# Reading the interface between a minibinder and a Capnocytophaga phage repressor

The target is a phage repressor protein from Capnocytophaga, or possibly one domain of it. The site is a largely helical surface where aliphatic side chains lie among serines and threonines, with nearby loops contributing a tyrosine and further polar groups.

Target sequence: MQDTISIQITNRFFKALEEIIAKKEIRGIQTFCKLYEIDKRNLYKVKKEPDKFYLKPSWLHYLVKDFSVSATWLITGSGKIFTK

Starting minibinder, 71 residues: MSKEEIEEKMQSVRNYMELAKFLLELAKAELKERKGGGEDEEEIERAIRIVREMIASLEEKLKALEEIKNS

The predicted pose of the binder on its target:
Amino acid sequence: MQDTISIQITNRFFKALEEIIAKKEIRGIQTFCKLYEIDKRNLYKVKKEPDKFYLKPSWLHYLVKDFSVSATWLITGSGKIFTK
Amino acid sequence: MSKEEIEEKMQSVRNYMELAKFLLELAKAELKERKGGGEDEEEIERAIRIVREMIASLEEKLKALEEIKNS
């Protein structure tokens, strides 16, 4: 069972991913999964039940490194989602 | 709780500690980029404090689980 801070970080991961898709940097969640060889079923499990299933650190790394997502925002919820 | 269940929980805590340590390194890198830059620096420092507290809490939980396993 994950704690509250961990659940919040997981939810922010998906919010950032939705914003990346809305900006049309990628076409959708399946494109993200294919790009990084992620089993989409594992991603959807975490999205639906973030209190039971773990976000993988590599998924956060991809957003920060490749899509300029702010690690500070992921941790705190404050400030801008994107550093650029 | 069985020893297997305790070990599974311990592994879950280790996985979250790995995530927290990774986020700490990313926040430190972000701070280095903005050092001397003003108000964003304070929020990044708050993020670093939050993650350090998260790591300490997970370490405490791991110790507690280990004691239960060995009792």

All structures and outcomes here are computed rather than measured, so each change in binding reflects a prediction of that variant's interface.

The binder starts with two helices on the site. Along the first, its Ser12 and Tyr16 meet target Tyr54, its Leu19, Phe22, Leu23 and Leu26 cover a mostly nonpolar stretch, and its Glu30 hydrogen-bonds to target Ser70 and Thr72. The second lies against target Thr72, Ile75, Thr76 and Ser78. Each variant is made from the incumbent, the best design so far, and compared with it.

## 1. Binder position 23

Asparagine in place of Leu23 is predicted to be strongly deleterious. The leucine sits against target Ile9, Leu60 and Ile75, an entirely aliphatic cluster. A short polar amide probably fills that space poorly and gives up water without finding hydrogen-bond partners. The variant cannot be placed reliably on the target, so its contacts are unknown, and the starting design stays.

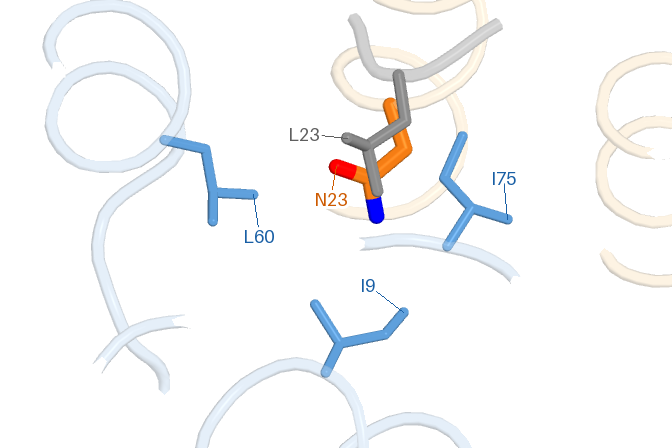
Asparagine in place of binder Leu23, with the old side chain gray, the new one orange and target Ile9, Leu60 and Ile75 blue. Only one of the repeated predictions is pictured each time, with dashes for its possible hydrogen bonds; the text counts only contacts that most of the models share.

## 2. Binder positions 16 and 30

With histidine in place of Tyr16 and tryptophan in place of Glu30, the modelled interaction gets much weaker. In the incumbent, Tyr16 touches target Tyr54 and hydrogen-bonds to target Ser6, while Glu30 bonds to target Ser70 and Thr72, including the latter's backbone. Tryptophan cannot accept hydrogen bonds as a carboxylate does, which is a plausible cost. However, no trustworthy complex emerges and neither mutation is tested alone, so the blame cannot be divided. Both are dropped.

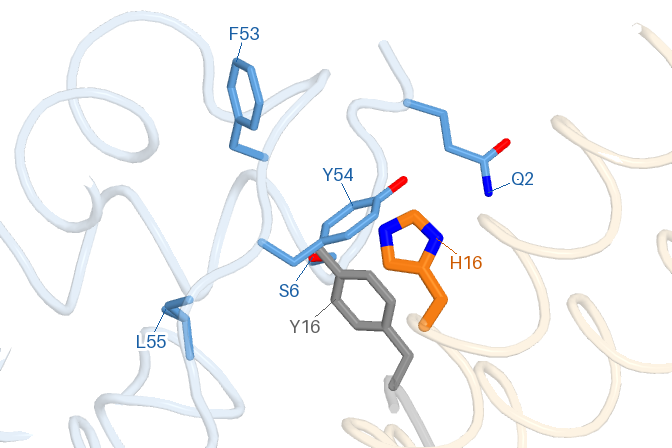
Histidine in place of binder Tyr16, near target Gln2, Ser6 and Tyr54.

## 3. Binder position 19

Lysine in place of Leu19 is predicted to be deleterious. The leucine rests on target Pro57 and Leu60, whereas the lysine variant has no dependable binding geometry to inspect. A likely explanation is that a long, charged side chain is hard to accommodate against these nonpolar residues. The incumbent is unchanged.

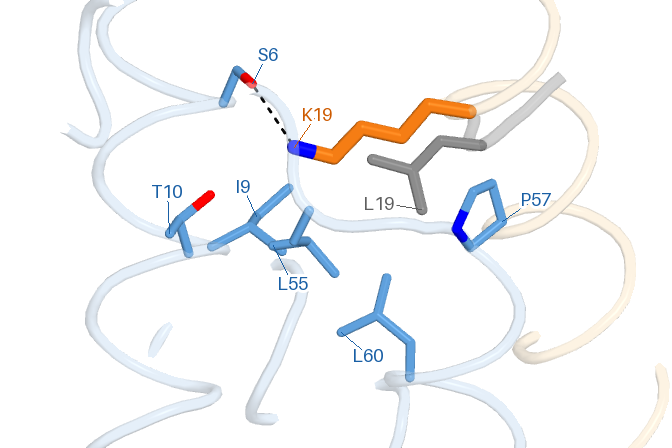
Lysine in place of binder Leu19, near target Leu55, Pro57 and Leu60.

## 4. Binder position 22

Valine in place of Phe22 makes the modelled interaction much stronger. The phenylalanine leans on target His61, while the valine meets target Pro57. Elsewhere, binder Tyr16 gains a hydrogen bond to the backbone of target Gln2, binder Glu18 reaches target Pro57, and binder Glu30 settles against target Ser70. Gains spread so far along the helix suggest that removing the bulky ring lets the whole helix seat better. This variant becomes the incumbent.

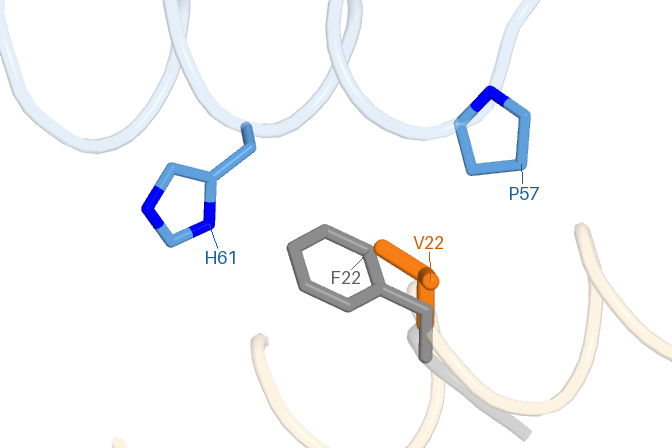
Valine in place of binder Phe22, with target Pro57 and His61.

## 5. Binder position 18

Asparagine in place of Glu18 is predicted to be neutral. The glutamate lies against target Pro57, which the shorter asparagine only grazes, and binder Arg34 loses its contact with target Thr83. Neither contact seems to contribute much, nor does the negative charge appear necessary. Glu18 is retained.

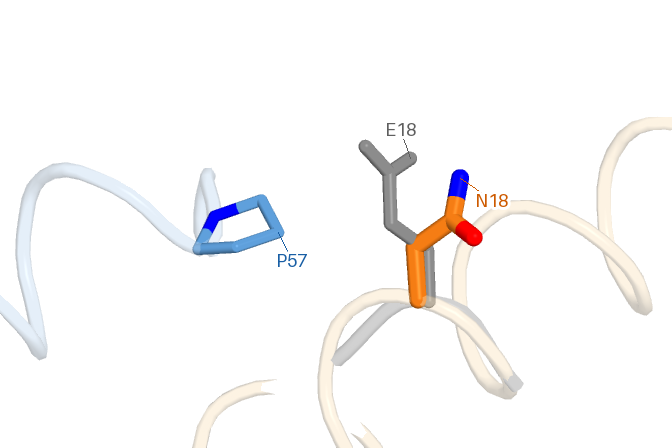
Asparagine in place of binder Glu18, beside target Pro57.

## 6. Binder position 16

The modelled interaction gets stronger with arginine in place of Tyr16. The tyrosine touches target Gln2, Ser6 and Tyr54 and hydrogen-bonds to Gln2, but the arginine keeps only Tyr54. Binder Leu26 also gains target Leu60, while binder Arg34 leaves target Thr83. Arginine can pair favorably with an aromatic ring through a cation–π interaction, though the contacts alone do not explain the gain. Arg16 joins Val22 in the incumbent.

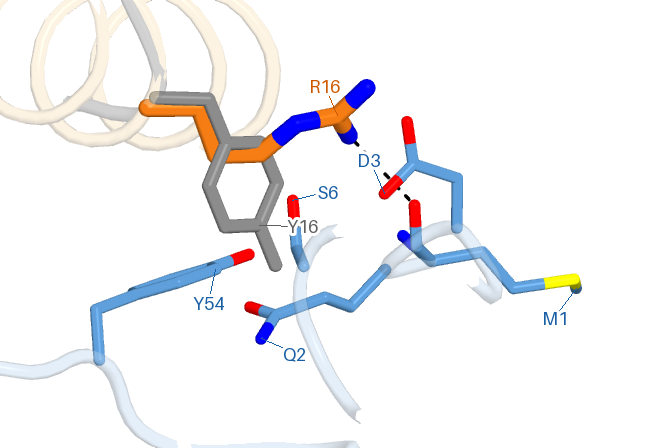
Arginine in place of binder Tyr16, with target Gln2, Asp3, Ser6 and Tyr54.

## 7. Binder position 27

Methionine in place of Ala27 is predicted to be strongly deleterious. Alanine hardly reaches target Ala71 and Ile75, while methionine presses on both and on target Thr72. Its neighbors change too: binder Leu26 trades target Leu60 for His61, and binder Glu30 and Glu43 lose their packing against target Ser70 and Thr72, respectively. The larger side chain probably acts as a wedge where the fit is already close. Ala27 stays.

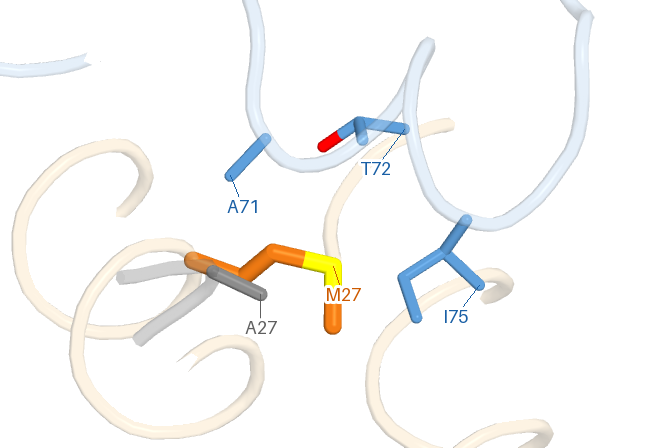
Methionine in place of binder Ala27, with target Ala71, Thr72 and Ile75.

## 8. Binder positions 34 and 43

Lysine in place of Arg34, together with serine in place of Glu43, leaves the modelled interaction about the same. Either basic residue in the binder's loop only brushes target Thr83. Serine gives up the glutamate's hydrogen bonds to target Thr76 and Ser78 and most of its contact with target Thr72, and binder Arg46 comes off target Thr76. These interactions look dispensable, unless the mutations offset each other. Neither is kept.

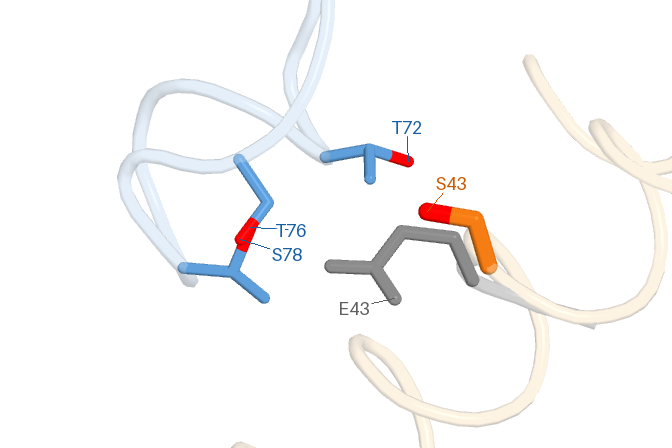
Serine in place of binder Glu43, with target Thr72, Thr76 and Ser78.

## 9. Binder positions 12 and 19

Glycine in place of Ser12 plus asparagine in place of Leu19 is predicted to be beneficial. Glycine loses the serine's hydrogen bond to target Tyr54 and scarcely contacts it. Asparagine preserves the leucine's contacts with target Leu55, Pro57 and Leu60 and adds a hydrogen bond to the Leu55 backbone. Binder Leu23 gains target Leu74 and binder Met54 gains target Ile9, while binder Leu26 loses target Leu60.

Unlike lysine, asparagine is uncharged and close to leucine in shape, and a backbone partner may repay the cost of burying its amide. Still, neither mutation is isolated, so the credit belongs to the pair. Both enter the incumbent.

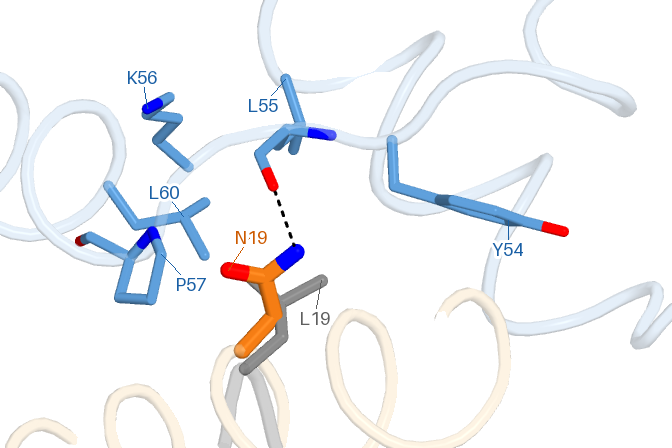
Asparagine in place of binder Leu19, with target Leu55, Pro57 and Leu60.

## 10. Binder position 39

The prediction for lysine in place of Glu39 is neutral. Neither side chain makes lasting contact with the target from this spot on the second helix, which probably explains why even a charge reversal matters little. The incumbent stands.

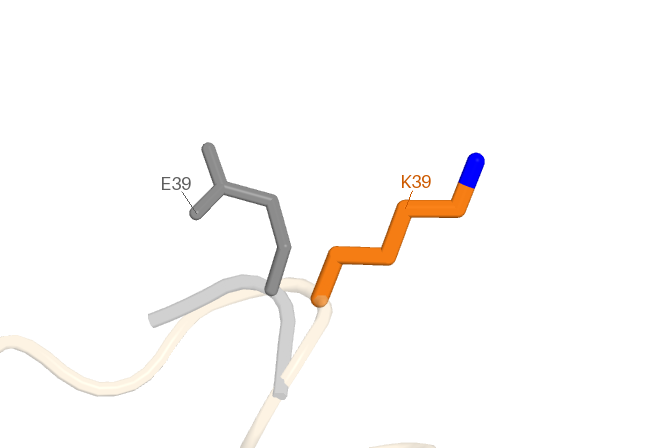
Lysine in place of binder Glu39, with no target residue near enough to draw.

## 11. Binder position 43

With asparagine in place of Glu43, the modelled interaction is essentially unchanged. The glutamate lies against target Thr72 and Ser78, while asparagine keeps the former contact and hydrogen-bonds to the backbone of the latter. A new hydrogen bond need not help, perhaps because it merely replaces one to water. The mutation is not carried forward.

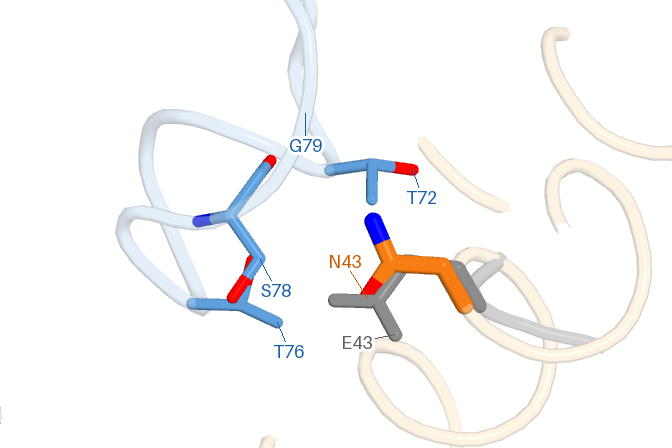
Asparagine in place of binder Glu43, with target Thr72, Thr76 and Ser78.

## 12. Binder position 23

Tryptophan in place of Leu23 makes the modelled interaction much weaker. The indole still reaches target Ile9, Leu60 and Ile75, but exchanges target Leu74 for Ser6. Binder Asn19 loses its packing against target Leu55 and Leu60, and binder Met54 loses target Ile9. Taken with the asparagine result at position 23, this suggests the cluster needs a side chain that is both nonpolar and moderate in size. Leu23 remains.

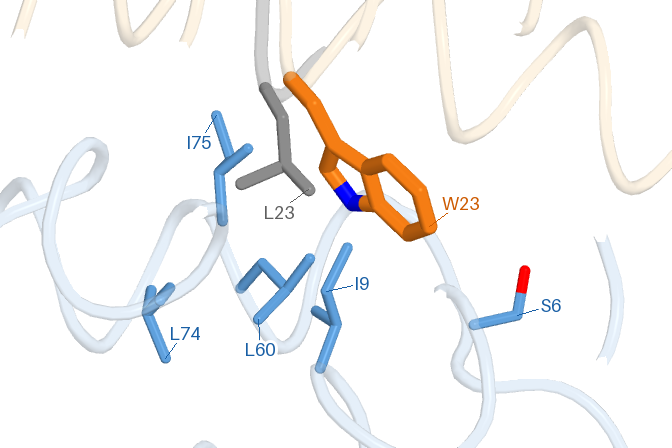
Tryptophan in place of binder Leu23, among target Ser6, Ile9, Leu60, Leu74 and Ile75.

## 13. Binder positions 15 and 27

Isoleucine in place of Asn15 with tryptophan in place of Ala27 is predicted to be strongly deleterious. Position 15 touches target Tyr54 either way. Tryptophan engages target Val64, Ala71 and Ile75, and the binder shifts on the site. Binder Asn19 loses its hydrogen bond to target Leu55 and its packing there and on target Leu60. New contacts, such as binder Leu26 with target Ser58, evidently do not compensate. Crowding at position 27 would fit the methionine result, although the isoleucine may contribute. Both are discarded.

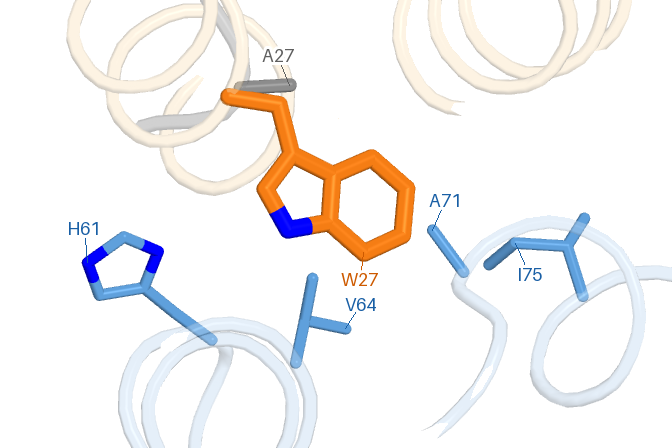
Tryptophan in place of binder Ala27, with the old binder overlaid on the new pose beside target His61, Val64, Ala71 and Ile75.

## 14. Binder positions 26 and 35

Phenylalanine in place of Leu26 and arginine in place of Lys35 are together predicted to be neutral. The ring keeps the leucine's contact with target Val64 and adds target His61, while loop position 35 has no persistent partner before or after. Binder Leu23 gains target Ala71, and binder Glu43 gains target Thr76 and a hydrogen bond to target Ser78. The added contacts bring no evident advantage, and the incumbent holds.

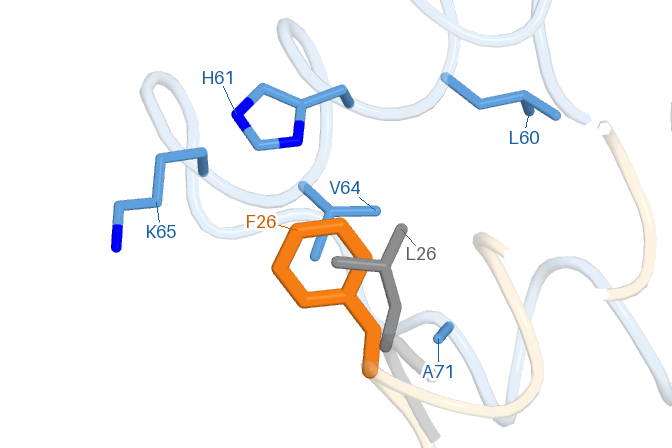
Phenylalanine in place of binder Leu26, with target Leu60, His61 and Val64.

## 15. Binder position 26

On its own, phenylalanine in place of Leu26 leaves the modelled interaction about as strong as before. The ring again spans target His61 and Val64, with similar gains for binder Leu23 and Glu43. Binder Asn15 swaps its contact with target Tyr54 for a hydrogen bond to the backbone of target Leu55. Position 26 apparently has room for a ring without rewarding it, so leucine stays.

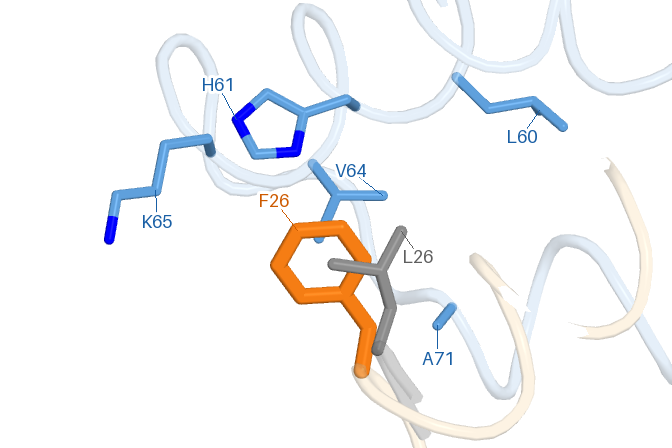
Phenylalanine in place of binder Leu26, near target His61, Val64 and Ala71.

## 16. Binder positions 25 and 43

Combining lysine in place of Glu25 with asparagine in place of Glu43 is predicted to be neutral. Neither residue at position 25 engages the target consistently. Asn43 again touches target Thr72 and bonds to the backbone of target Ser78, and binder Glu30 picks up target Thr83. This supports the view that position 43 is tolerant. Neither mutation is adopted.

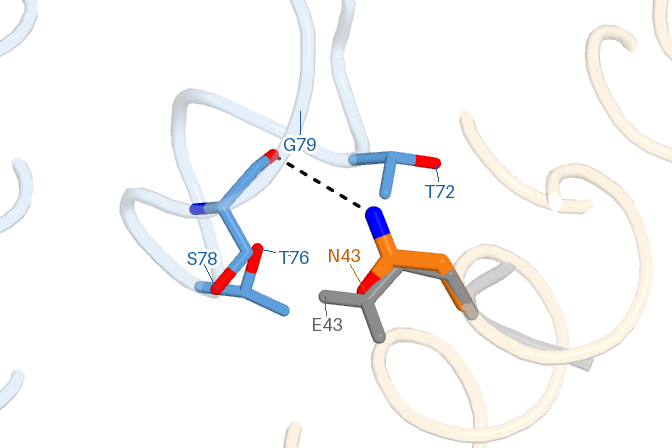
Asparagine in place of binder Glu43, near target Thr72, Ser78 and Gly79.

## The best design and what the target wants

The best design is variant 9, which carries glycine in place of Ser12, arginine in place of Tyr16, asparagine in place of Leu19 and valine in place of Phe22. Its modelled interaction is much stronger than the starting design's, and its interface is predicted with confidence.

Final sequence: MSKEEIEEKMQGVRNRMENAKVLLELAKAELKERKGGGEDEEEIERAIRIVREMIASLEEKLKALEEIKNS

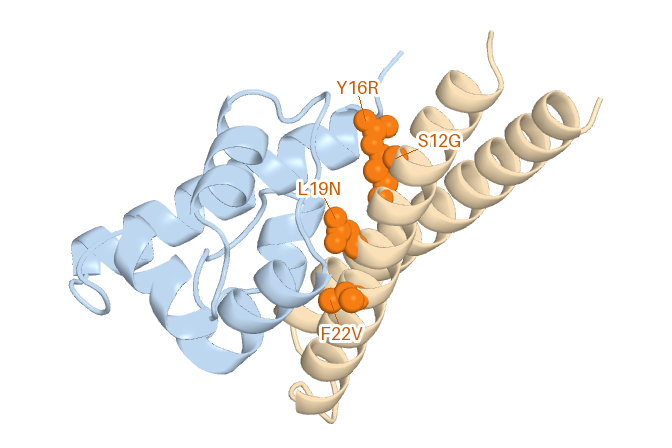
The whole final complex, with the target pale blue, the binder pale orange and the side chains that differ from the start as orange spheres.

The predictions favor a closely fitted aliphatic center: binder Leu23 against target Ile9, Leu60, Leu74 and Ile75, a small alanine at position 27, and valine at 22 against target Pro57. Leucine or phenylalanine at 26 serves to cover target Val64. On the second helix, binder Ile44, Ala47, Ile50 and Val51 cover target Thr72 and Ile75, and binder Met54 meets target Ile5, Ser6 and Ile9, although no variant tests these positions.

Around that center, the predictions favor polar residues with specific partners. These are arginine at 16 beside target Tyr54 and, in combination with Gly12, asparagine at 19 bonded to the backbone of target Leu55. Binder Glu30 looks worth keeping for its hydrogen bonds to target Ser70, Ala71 and Thr72, though it is never changed alone. The mutations tried at binder positions 18, 25, 34, 35, 39 and 43 make little predicted difference.

The changes to avoid, by these predictions, are lysine at 19, a small polar residue or an oversized ring at 23, a return to phenylalanine at 22, and bulk at 27, even when the larger side chain touches more of the target.